# A minibinder against an actinomycete cupin domain

The covered surface of the target, a cupin domain protein from Actinomycetes, consisted of β-strands and their adjoining loops. A 94-residue binder laid two helices against it and paired a strand with its edge. All structures and outcomes here came from a structural model and remain unverified predictions.

Target: MTTWVLSGDDGRNGLTVARIRVVRPASRRPEDQRVHPGRDWFTVLSGTIELLLGEREVLVHEGEAASFSTMTPHAFGARGGPAEVIAVFDPDGERNHVDA

Starting binder: MSKYKEKRYVPKEPNPEGVKERIVRTKSDEEVDEDDLETAKIAFKEIKESLEKKGRKRKRFIIFDEGMLEFDKALAVLLLKEGIDVLINVVEEQ

Co-folded model of the target and the binder:
């Protein structure tokens, strides 16, 4: 997974905007799911993202976006090949999504 | 909703009481928070480039557990200004 942070130091509302290339499937292990304060938003530029959100499995396809509370256990990954997304998340999300 | 439903998010376990769909009909002159707008512009720049390359004219937002946030609204306004249709599905937790 490769992440390009786009927002720089100028995050006026405390949010980070990043472009992310995702190549691996979402981990199905419960211990790999994340919980943190805030809310994530992402849109799929190409490919398909599988989003594990609580007990849901959600496919988010090219041309679609998802917005959800990060207090719900979550994980995401690419399905069927590499995917690229634009993601927007808070500082806690940055620690959980950027250090891949 | 015809062919587009087959390519879009459909909740695995639809909540008949909590599943909502809202169409954003607000014009590009709707007021939005300036800080949210600036953040949305960063995302919008990348999204616009991708949409142009793919020839897409619609973006679907799937919002879980609550209504539209100010960031989502700011981004929708930017997309509408470019003639991109925005379709919003709100999915609520049971």
């Amino acid at each position: 997974m490769t992440t390009w942070v786009l927002s720089g130091d100028d995050g006026r509302n405390g949010l980070t905007v990043a472009r992310i290339r995702v190549v691996r499937p979402a981990s199905r292990r419960p211990e790999d799911q994340r919980v943190h304060p805030g809310r994530d938003w992402f849109t799929v530029l190409s490919g398909t993202i599988e989003l594990l959100l609580g007990e849901r499995e959600v496919l988010v396809h090219e041309g679609e976006a998802a917005s959800f509370s990060t207090m719900t256990p979550h994980a995401f990954g690419a399905r069927g090949g590499p995917a690229e997304v634009i993601a927007v998340f808070d500082p806690d999300g940055e620690r959980n999504h950027v250090d891949a | 909703m015809s062919k587009y439903k087959e390519k879009r998010y459909v909740p695995k376990e639809p909540n008949p009481e909590g599943v909502k769909e809202r169409i954003v009909r607000t014009k590009s002159d709707e007021e939005v928070d300036e800080d949210d707008l600036e953040t949305a512009k960063i995302a919008f720049k990348e999204i616009k480039e991708s949409l142009e390359k793919k020839g897409r004219k619609r973006k679907r937002f799937i919002i879980f557990d609550e209504g539209m946030l100010e960031f989502d609204k700011a981004l929708a306004v930017l997309l509408l200004k470019e003639g991109i249709d925005v379709l919003i599905n709100v999915v609520e937790e049971q």

Each round made swaps in the template, the best binder so far, which was kept unless a variant improved on it.

## The first helix and the strand edge

Round 1 changed binder Asp35 to Leu and Glu93 to Ala. The former had rested on target Arg12, and the latter had grazed target Arg56. Once both swaps were introduced, the predicted interaction weakened. Leu35 lay against target Asn13 instead, and Ala93 made no steady contact. Removing acids near arginines may have cost electrostatic attraction.

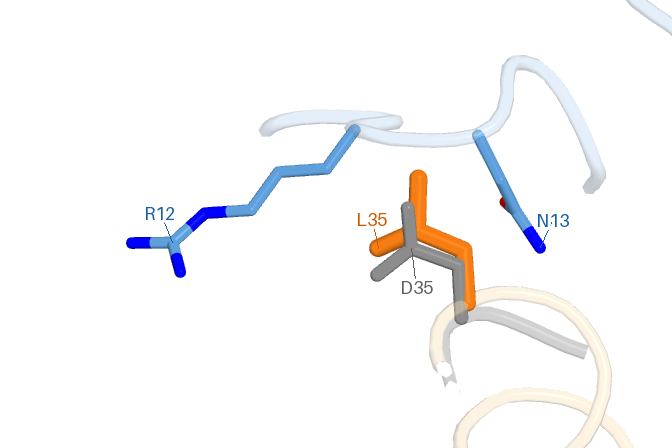
Asp35 to Leu by target Arg12 and Asn13, with the old side chain gray, the new one orange and target residues blue. Only one of the repeated predictions is pictured each time, with dashes for its possible hydrogen bonds; only those that persist from model to model count as bonds in the text.

Round 2 swapped binder Tyr9 to Ser and Val91 to Trp. Tyr9 had lacked steady contact, and Val91 had brushed target Arg56. The modelled interaction with this variant was essentially unaffected. Trp91 reached target Val58, apparently too peripheral a contact to matter.

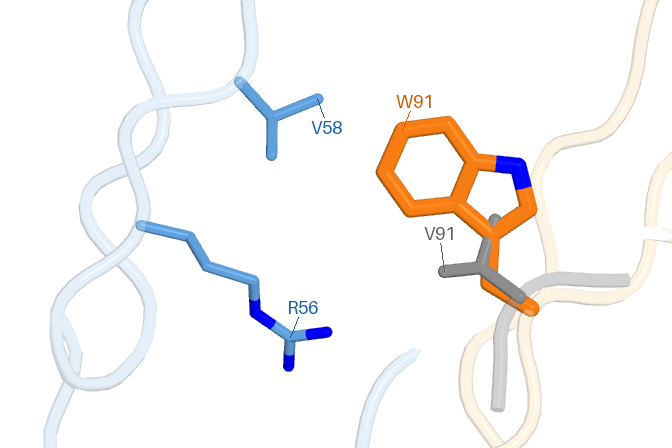
Val91 to Trp by target Arg56 and Val58.

Round 3 made Tyr9 to Asn, Lys12 to Arg and Asp35 to Tyr. Of these binder residues, only Asp35 had held a steady contact, with target Arg12. With these swaps, the binder was expected to bind worse. Tyr35 only skimmed target Arg12 and Asn13, and the binder's new arginine grazed target Glu64. Losing the acid at 35 was again a possible cause.

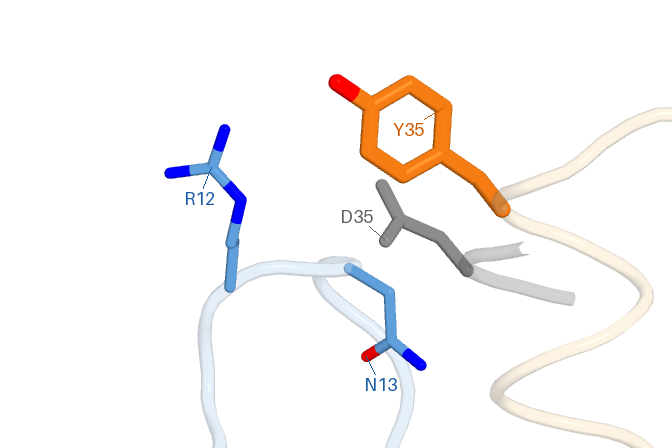
Asp35 to Tyr by target Arg12 and Asn13.

Round 4 brought Ile63 to Glu, Asp65 to Asn and Val91 to Asp. Ile63 had leaned on target Ser67, Asp65 had brushed target Arg56 and Ser69, and Val91 had grazed the same arginine. Once these were in place, the computed interaction weakened. Asp91 formed a salt bridge with target Arg56 and Asn65 a backbone hydrogen bond to target Arg39, but Glu63 scarcely reached target Ser67. The polar gains perhaps failed to repay the lost packing.

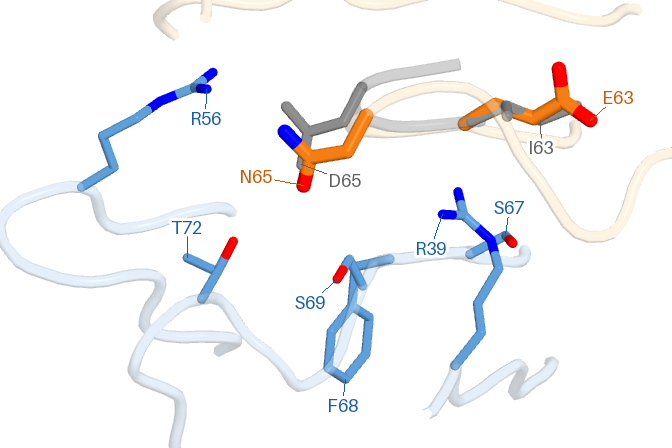
Asp65 to Asn and Ile63 to Glu amid target Arg39, Arg56 and Ser67 to Ser69.

Round 5 tried Ile63 to Trp and Leu69 to Trp, whose predecessors had touched target Ser67 and Arg39 respectively. The predicted interaction was about unchanged. Trp63 kept its partner, and Trp69 spread across target Leu15, Arg39, Trp41 and Val88. Hydrogen bonds lost at binder Ser50 and Phe64 may have offset the extra packing.

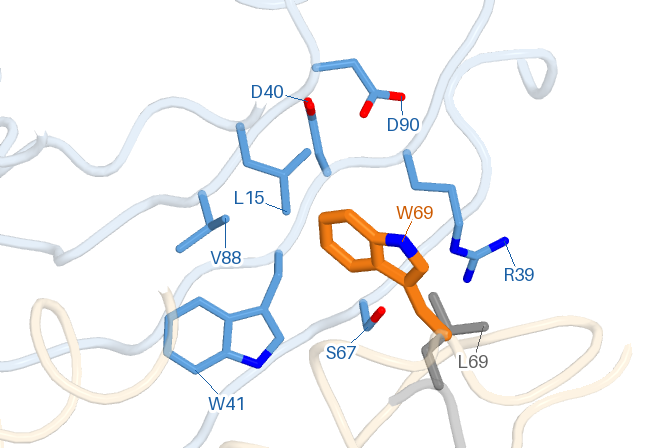
Leu69 to Trp amid target Leu15, Arg39, Trp41 and Val88.

## The paired strand and the face around target Trp41

Round 6 combined Asp35 to Leu, Glu46 to Arg and Ile62 to Met. Asp35 had touched target Arg12. Glu46 had lain against target Leu6 and Ile86 and salt-bridged target Arg19, while Ile62 had paired its backbone with target Ala65 and Ser67. With these swaps, the binder was predicted to bind far worse. The model could not place it reliably. Repulsion between binder Arg46 and target Arg19 was a plausible but unproven cause.

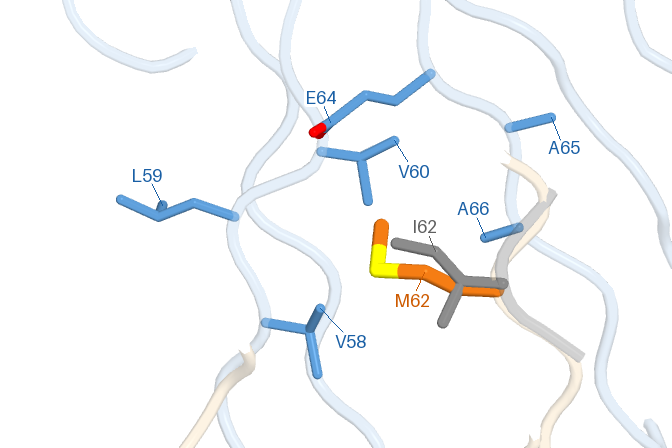
Ile62 to Met by target Val58 to Val60 and Glu64 to Ala66.

Round 7 made Ser50 to His, Ile62 to Gln and Phe71 to Tyr. Ser50 had hydrogen-bonded to the backbone of target Leu45, Ile62 had paired with the edge strand, and Phe71 had sat on target Trp41 and Val88. Once they were introduced, the modelled interaction weakened. The binder shifted: His50 kept its bond, Gln62 paired with target Gly63 and Ala65, and Tyr71 lost steady contact. A hydroxyl may have suited that nonpolar patch poorly.

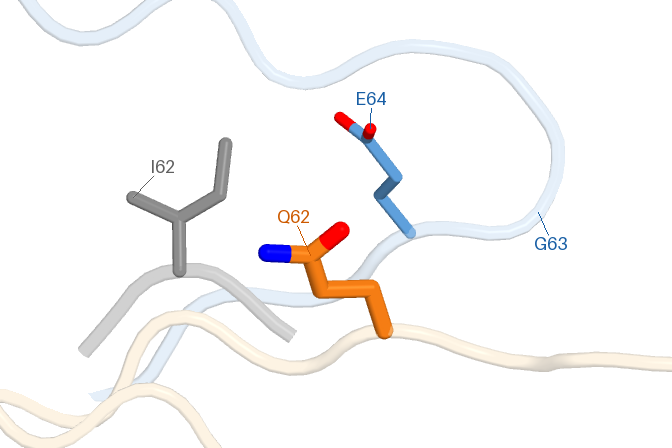
Ile62 to Gln by target Gly63 and Glu64, with the old binder laid onto the new pose.

Round 8 swapped Asp36 to Ala and Phe61 to Glu. Asp36 had hydrogen-bonded to target Asn13, and Phe61 had covered target Trp41 and Ala65. The computed interaction was largely unaffected. Ala36 lost contact, while Glu61 hydrogen-bonded to target Trp41, whose indole NH may have offered a substitute for ring packing.

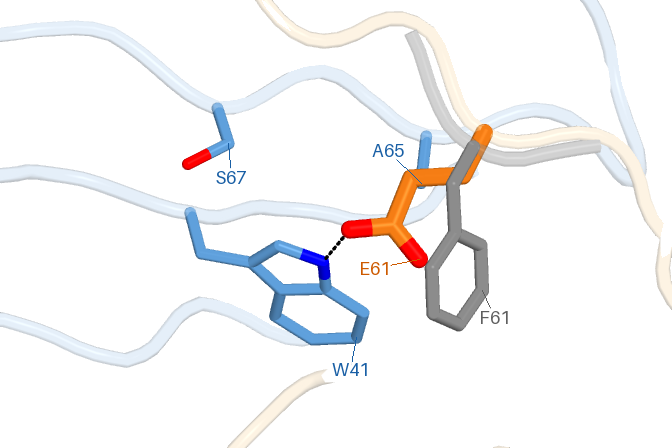
Phe61 to Glu by target Trp41, Ala65 and Ser67.

Round 9 changed Asp36 to Asn and Ile62 to Lys, revisiting the partners of target Asn13 and the edge strand. With both swaps, predicted binding was worse. Asn36 merely brushed target Leu15, and Lys62 kept its backbone bond to target Ala65 but lost that to Ser67. Since alanine had been tolerated at 36, frayed strand pairing seemed the likelier cause.

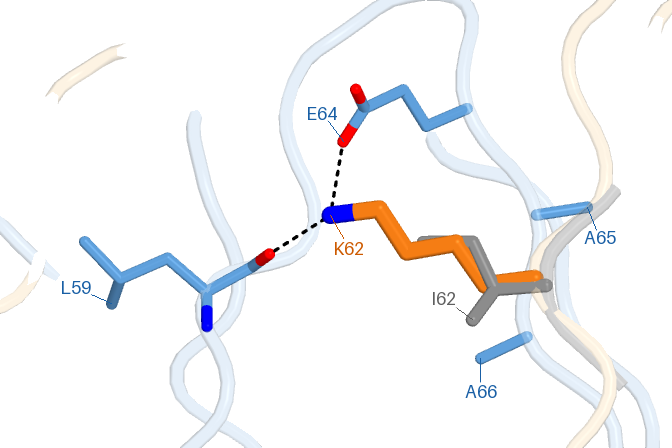
Ile62 to Lys by target Leu59 and Glu64 to Ala66.

## Around target Thr43 and Glu62

Round 10 made Lys59 to Phe and Leu69 to Ile. Lys59 had hydrogen-bonded to target Thr43 and touched target Gly63, and Leu69 had rested on target Arg39. Once both were introduced, the predicted interaction strengthened, and the variant became the template. Phe59 covered target Thr43, Gly63 and Ala65, while Ile69 kept the old contact. Such small residues probably offered a good bed for a flat ring, though neither swap was tested alone.

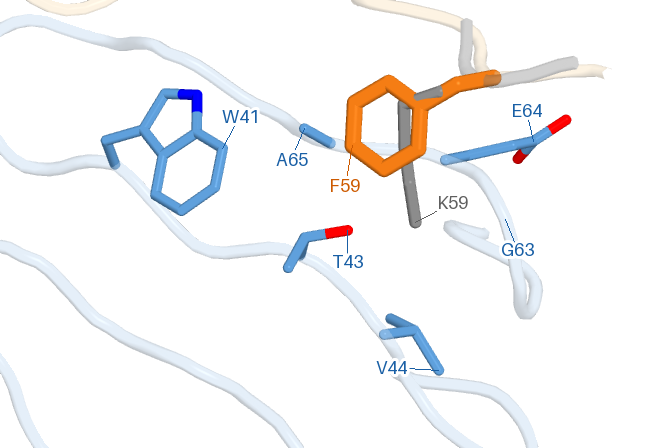
Lys59 to Phe by target Thr43, Gly63 and Ala65.

Round 11 tried Ala43 to Lys, Phe59 to Leu and Arg60 to Ser. Ala43 had grazed target Val17 and Ile86, Phe59 had covered the patch just described, and Arg60 had salt-bridged target Glu64. The modelled interaction suffered greatly. Lys43 pressed on target Trp41, Ile86 and Val88, Leu59 left target Ala65 for Glu64, and Ser60 kept only backbone bonds. Burying a charge among nonpolar residues was probably costly, perhaps compounded by the reduced packing at 59 and 60.

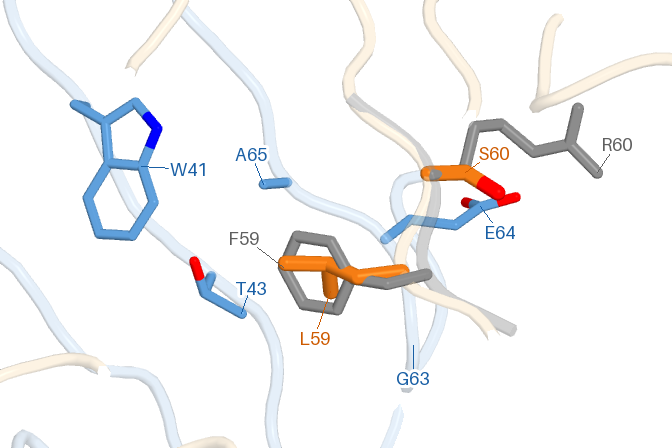
Phe59 to Leu and Arg60 to Ser by target Trp41, Thr43 and Gly63 to Ala65.

Round 12 brought Lys54 to Tyr, Ile62 to Leu and Glu66 to Asp. Lys54 had salt-bridged target Glu62, binder Ile62 had paired with the edge strand, and Glu66 had brushed target Arg39. With these swaps, the binder was expected to bind about equally well. Tyr54 lay on target Ser46 and Glu62, possibly replacing charge attraction with packing, and the other two preserved their contacts.

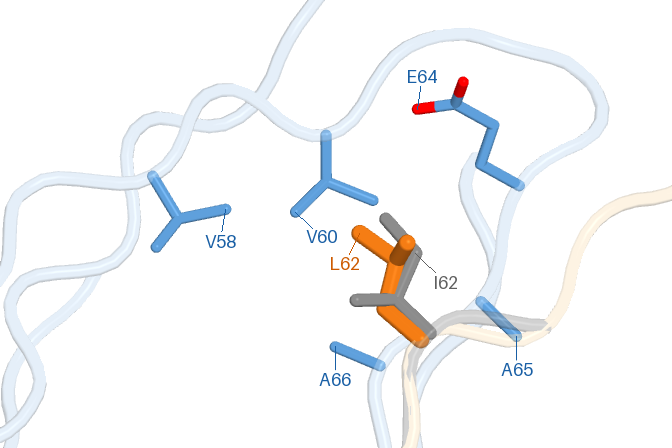
Ile62 to Leu by target Val58, Val60 and Glu64 to Ala66.

Round 13 swapped binder Arg56 to Ile and Arg60 to Leu. The arginines had formed salt bridges with target Glu62 and Glu64 respectively. Once both were replaced, the predicted interaction persisted almost unaltered. Each new side chain rested against the same glutamate, suggesting that packing could stand in for these charge pairs.

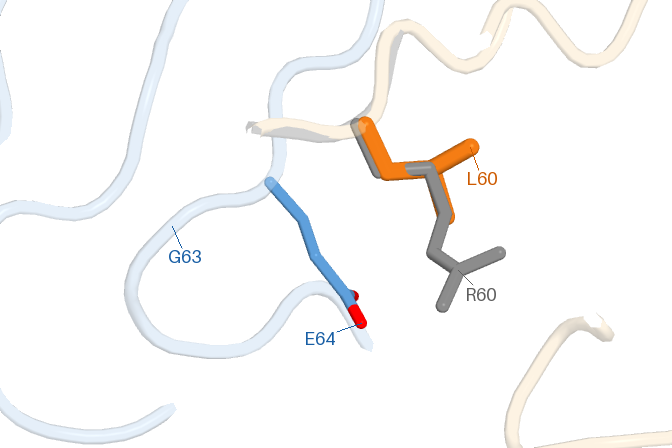
Arg60 to Leu by target Gly63 and Glu64.

Round 14 made Lys3 to Tyr, Ile62 to Val and Phe71 to His. Lys3 had lacked steady contact, Ile62 had paired with the edge strand, and Phe71 had sat on target Trp41 and Val88. The computed interaction suffered. These contacts survived, although binder Asp72 lost its hydrogen bond to target Trp41. A more polar ring at 71 or a smaller side chain at 62 may have fitted less well.

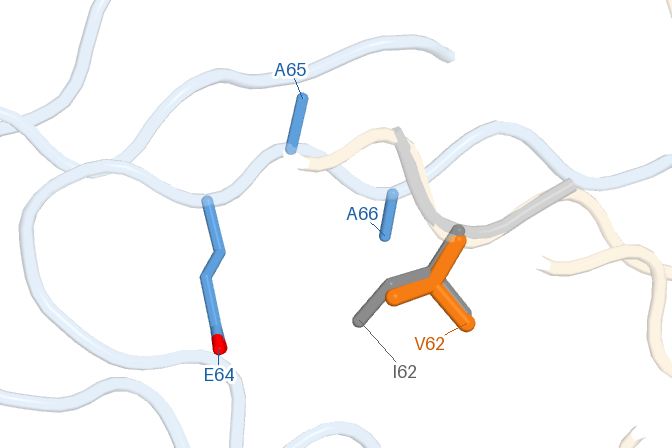
Ile62 to Val by target Glu64, Ala65 and Ala66.

Round 15 combined Thr26 to Val, Ser28 to Arg and Arg56 to Ile. Of these binder residues, only Arg56 had engaged the target, through its Glu62. With these swaps, the binder was predicted to bind better, and it became the template. Ile56 lay on target Glu62 and Gly63, while the other two still made no steady contact. Since Ile56 had brought no gain alongside Leu60, the contacts did not fully explain the improvement.

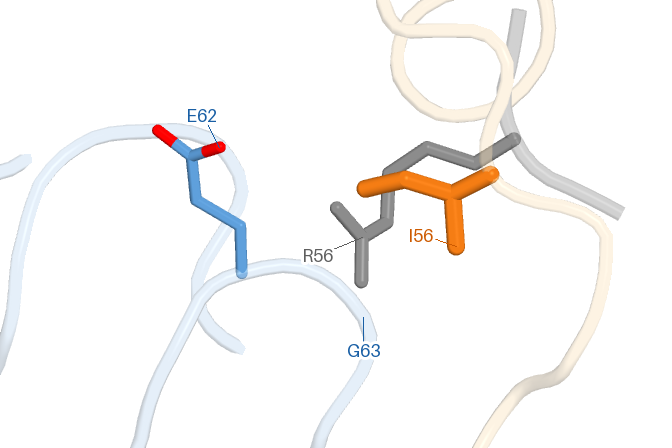
Arg56 to Ile by target Glu62 and Gly63.

## The strand and loop beside target Ser67

Round 16 changed Glu46 to Gln and Phe64 to Thr. Glu46 had salt-bridged target Arg19, and Phe64 had nestled among target Leu53, Arg56, Val58 and Phe68. Once both were introduced, the modelled interaction weakened. The binder shifted, Gln46 made only a hydrogen bond in place of the salt bridge, and Thr64 gained hydrogen bonds but packed against target Leu53 alone. Lost charge and lost aromatic bulk were both plausible causes.

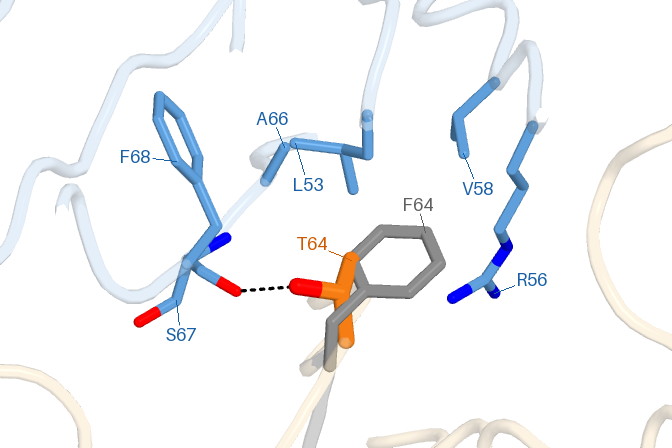
Phe64 to Thr amid target Leu53, Arg56, Val58 and Phe68.

Round 17 made Arg60 to Leu and Asp72 to Ser. In this template, Arg60 had paired its backbone with target Gly63 and Ala65 and touched target Glu64 without a salt bridge. Asp72 had hydrogen-bonded to target Trp41. The predicted interaction benefited, and the variant became the template. Both new residues kept those contacts, while binder Asp65 gained backbone pairing with target Ser67 and binder Met68 reached target Leu15. Neutral serine may have been cheaper to bury than aspartate, though its effect was not isolated.

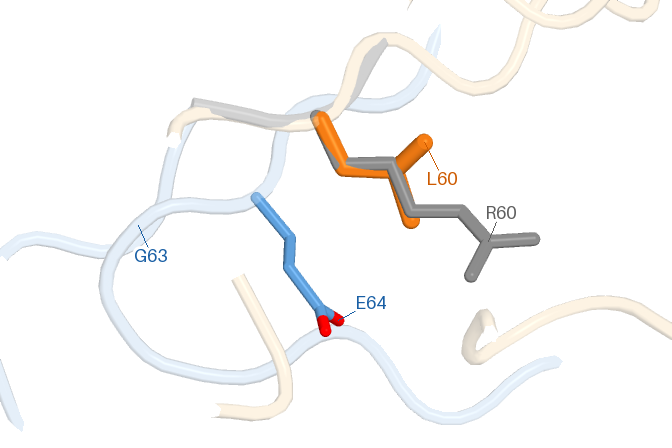
Arg60 to Leu by target Gly63 and Glu64.

Round 18 tried Lys54 to Met and Asp65 to Leu. Lys54 had touched target Ser46 and salt-bridged target Glu62, and Asp65 had paired with target Ser67 and rested on target Phe68 and Ser69. With these swaps, the binder was expected to bind far worse. No dependable binding position emerged. Since tyrosine had been tolerated at 54, disruption of the loop at 65 seemed the likelier cause.

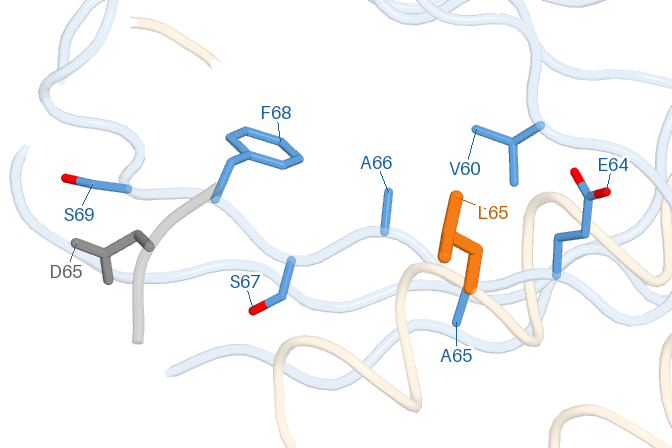
Asp65 to Leu by target Val60 and Glu64 to Ser69, with the variant laid onto the earlier design's pose.

## What the target wants

The best design came from round 17. It carried Val26, Arg28, Ile56, Phe59, Leu60, Ile69 and Ser72, and was predicted to bind far better than the start, with a confidently modelled interface.

Final binder: MSKYKEKRYVPKEPNPEGVKERIVRVKRDEEVDEDDLETAKIAFKEIKESLEKKGIKRFLFIIFDEGMIEFSKALAVLLLKEGIDVLINVVEEQ

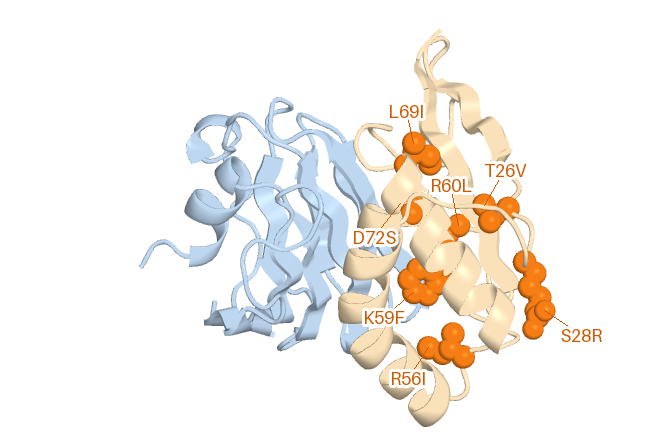
The final complex, with the target pale blue, the binder pale orange and side chains differing from the start as orange spheres.

The predictions favored a binder strand paired through positions 60, 62, 64 and 65 with target Gly63, Ala65 and Ser67, with Ile or Leu at 62. They favored phenylalanines at 59 over target Thr43 and Ala65, at 64 against target Leu53, Val58 and Phe68, and at 71 on target Trp41 and Val88. Acids were preferred at 46, facing target Arg19, at 35, near target Arg12, and at 65 in the loop. Aliphatic side chains served at 56 and 60, as did a small hydrogen-bonding residue at 72.

Although swaps always came in groups, the predictions argued against positive charge at binder positions 43 and 46, more polar rings at 71, long polar side chains at 62 and leucine at 65.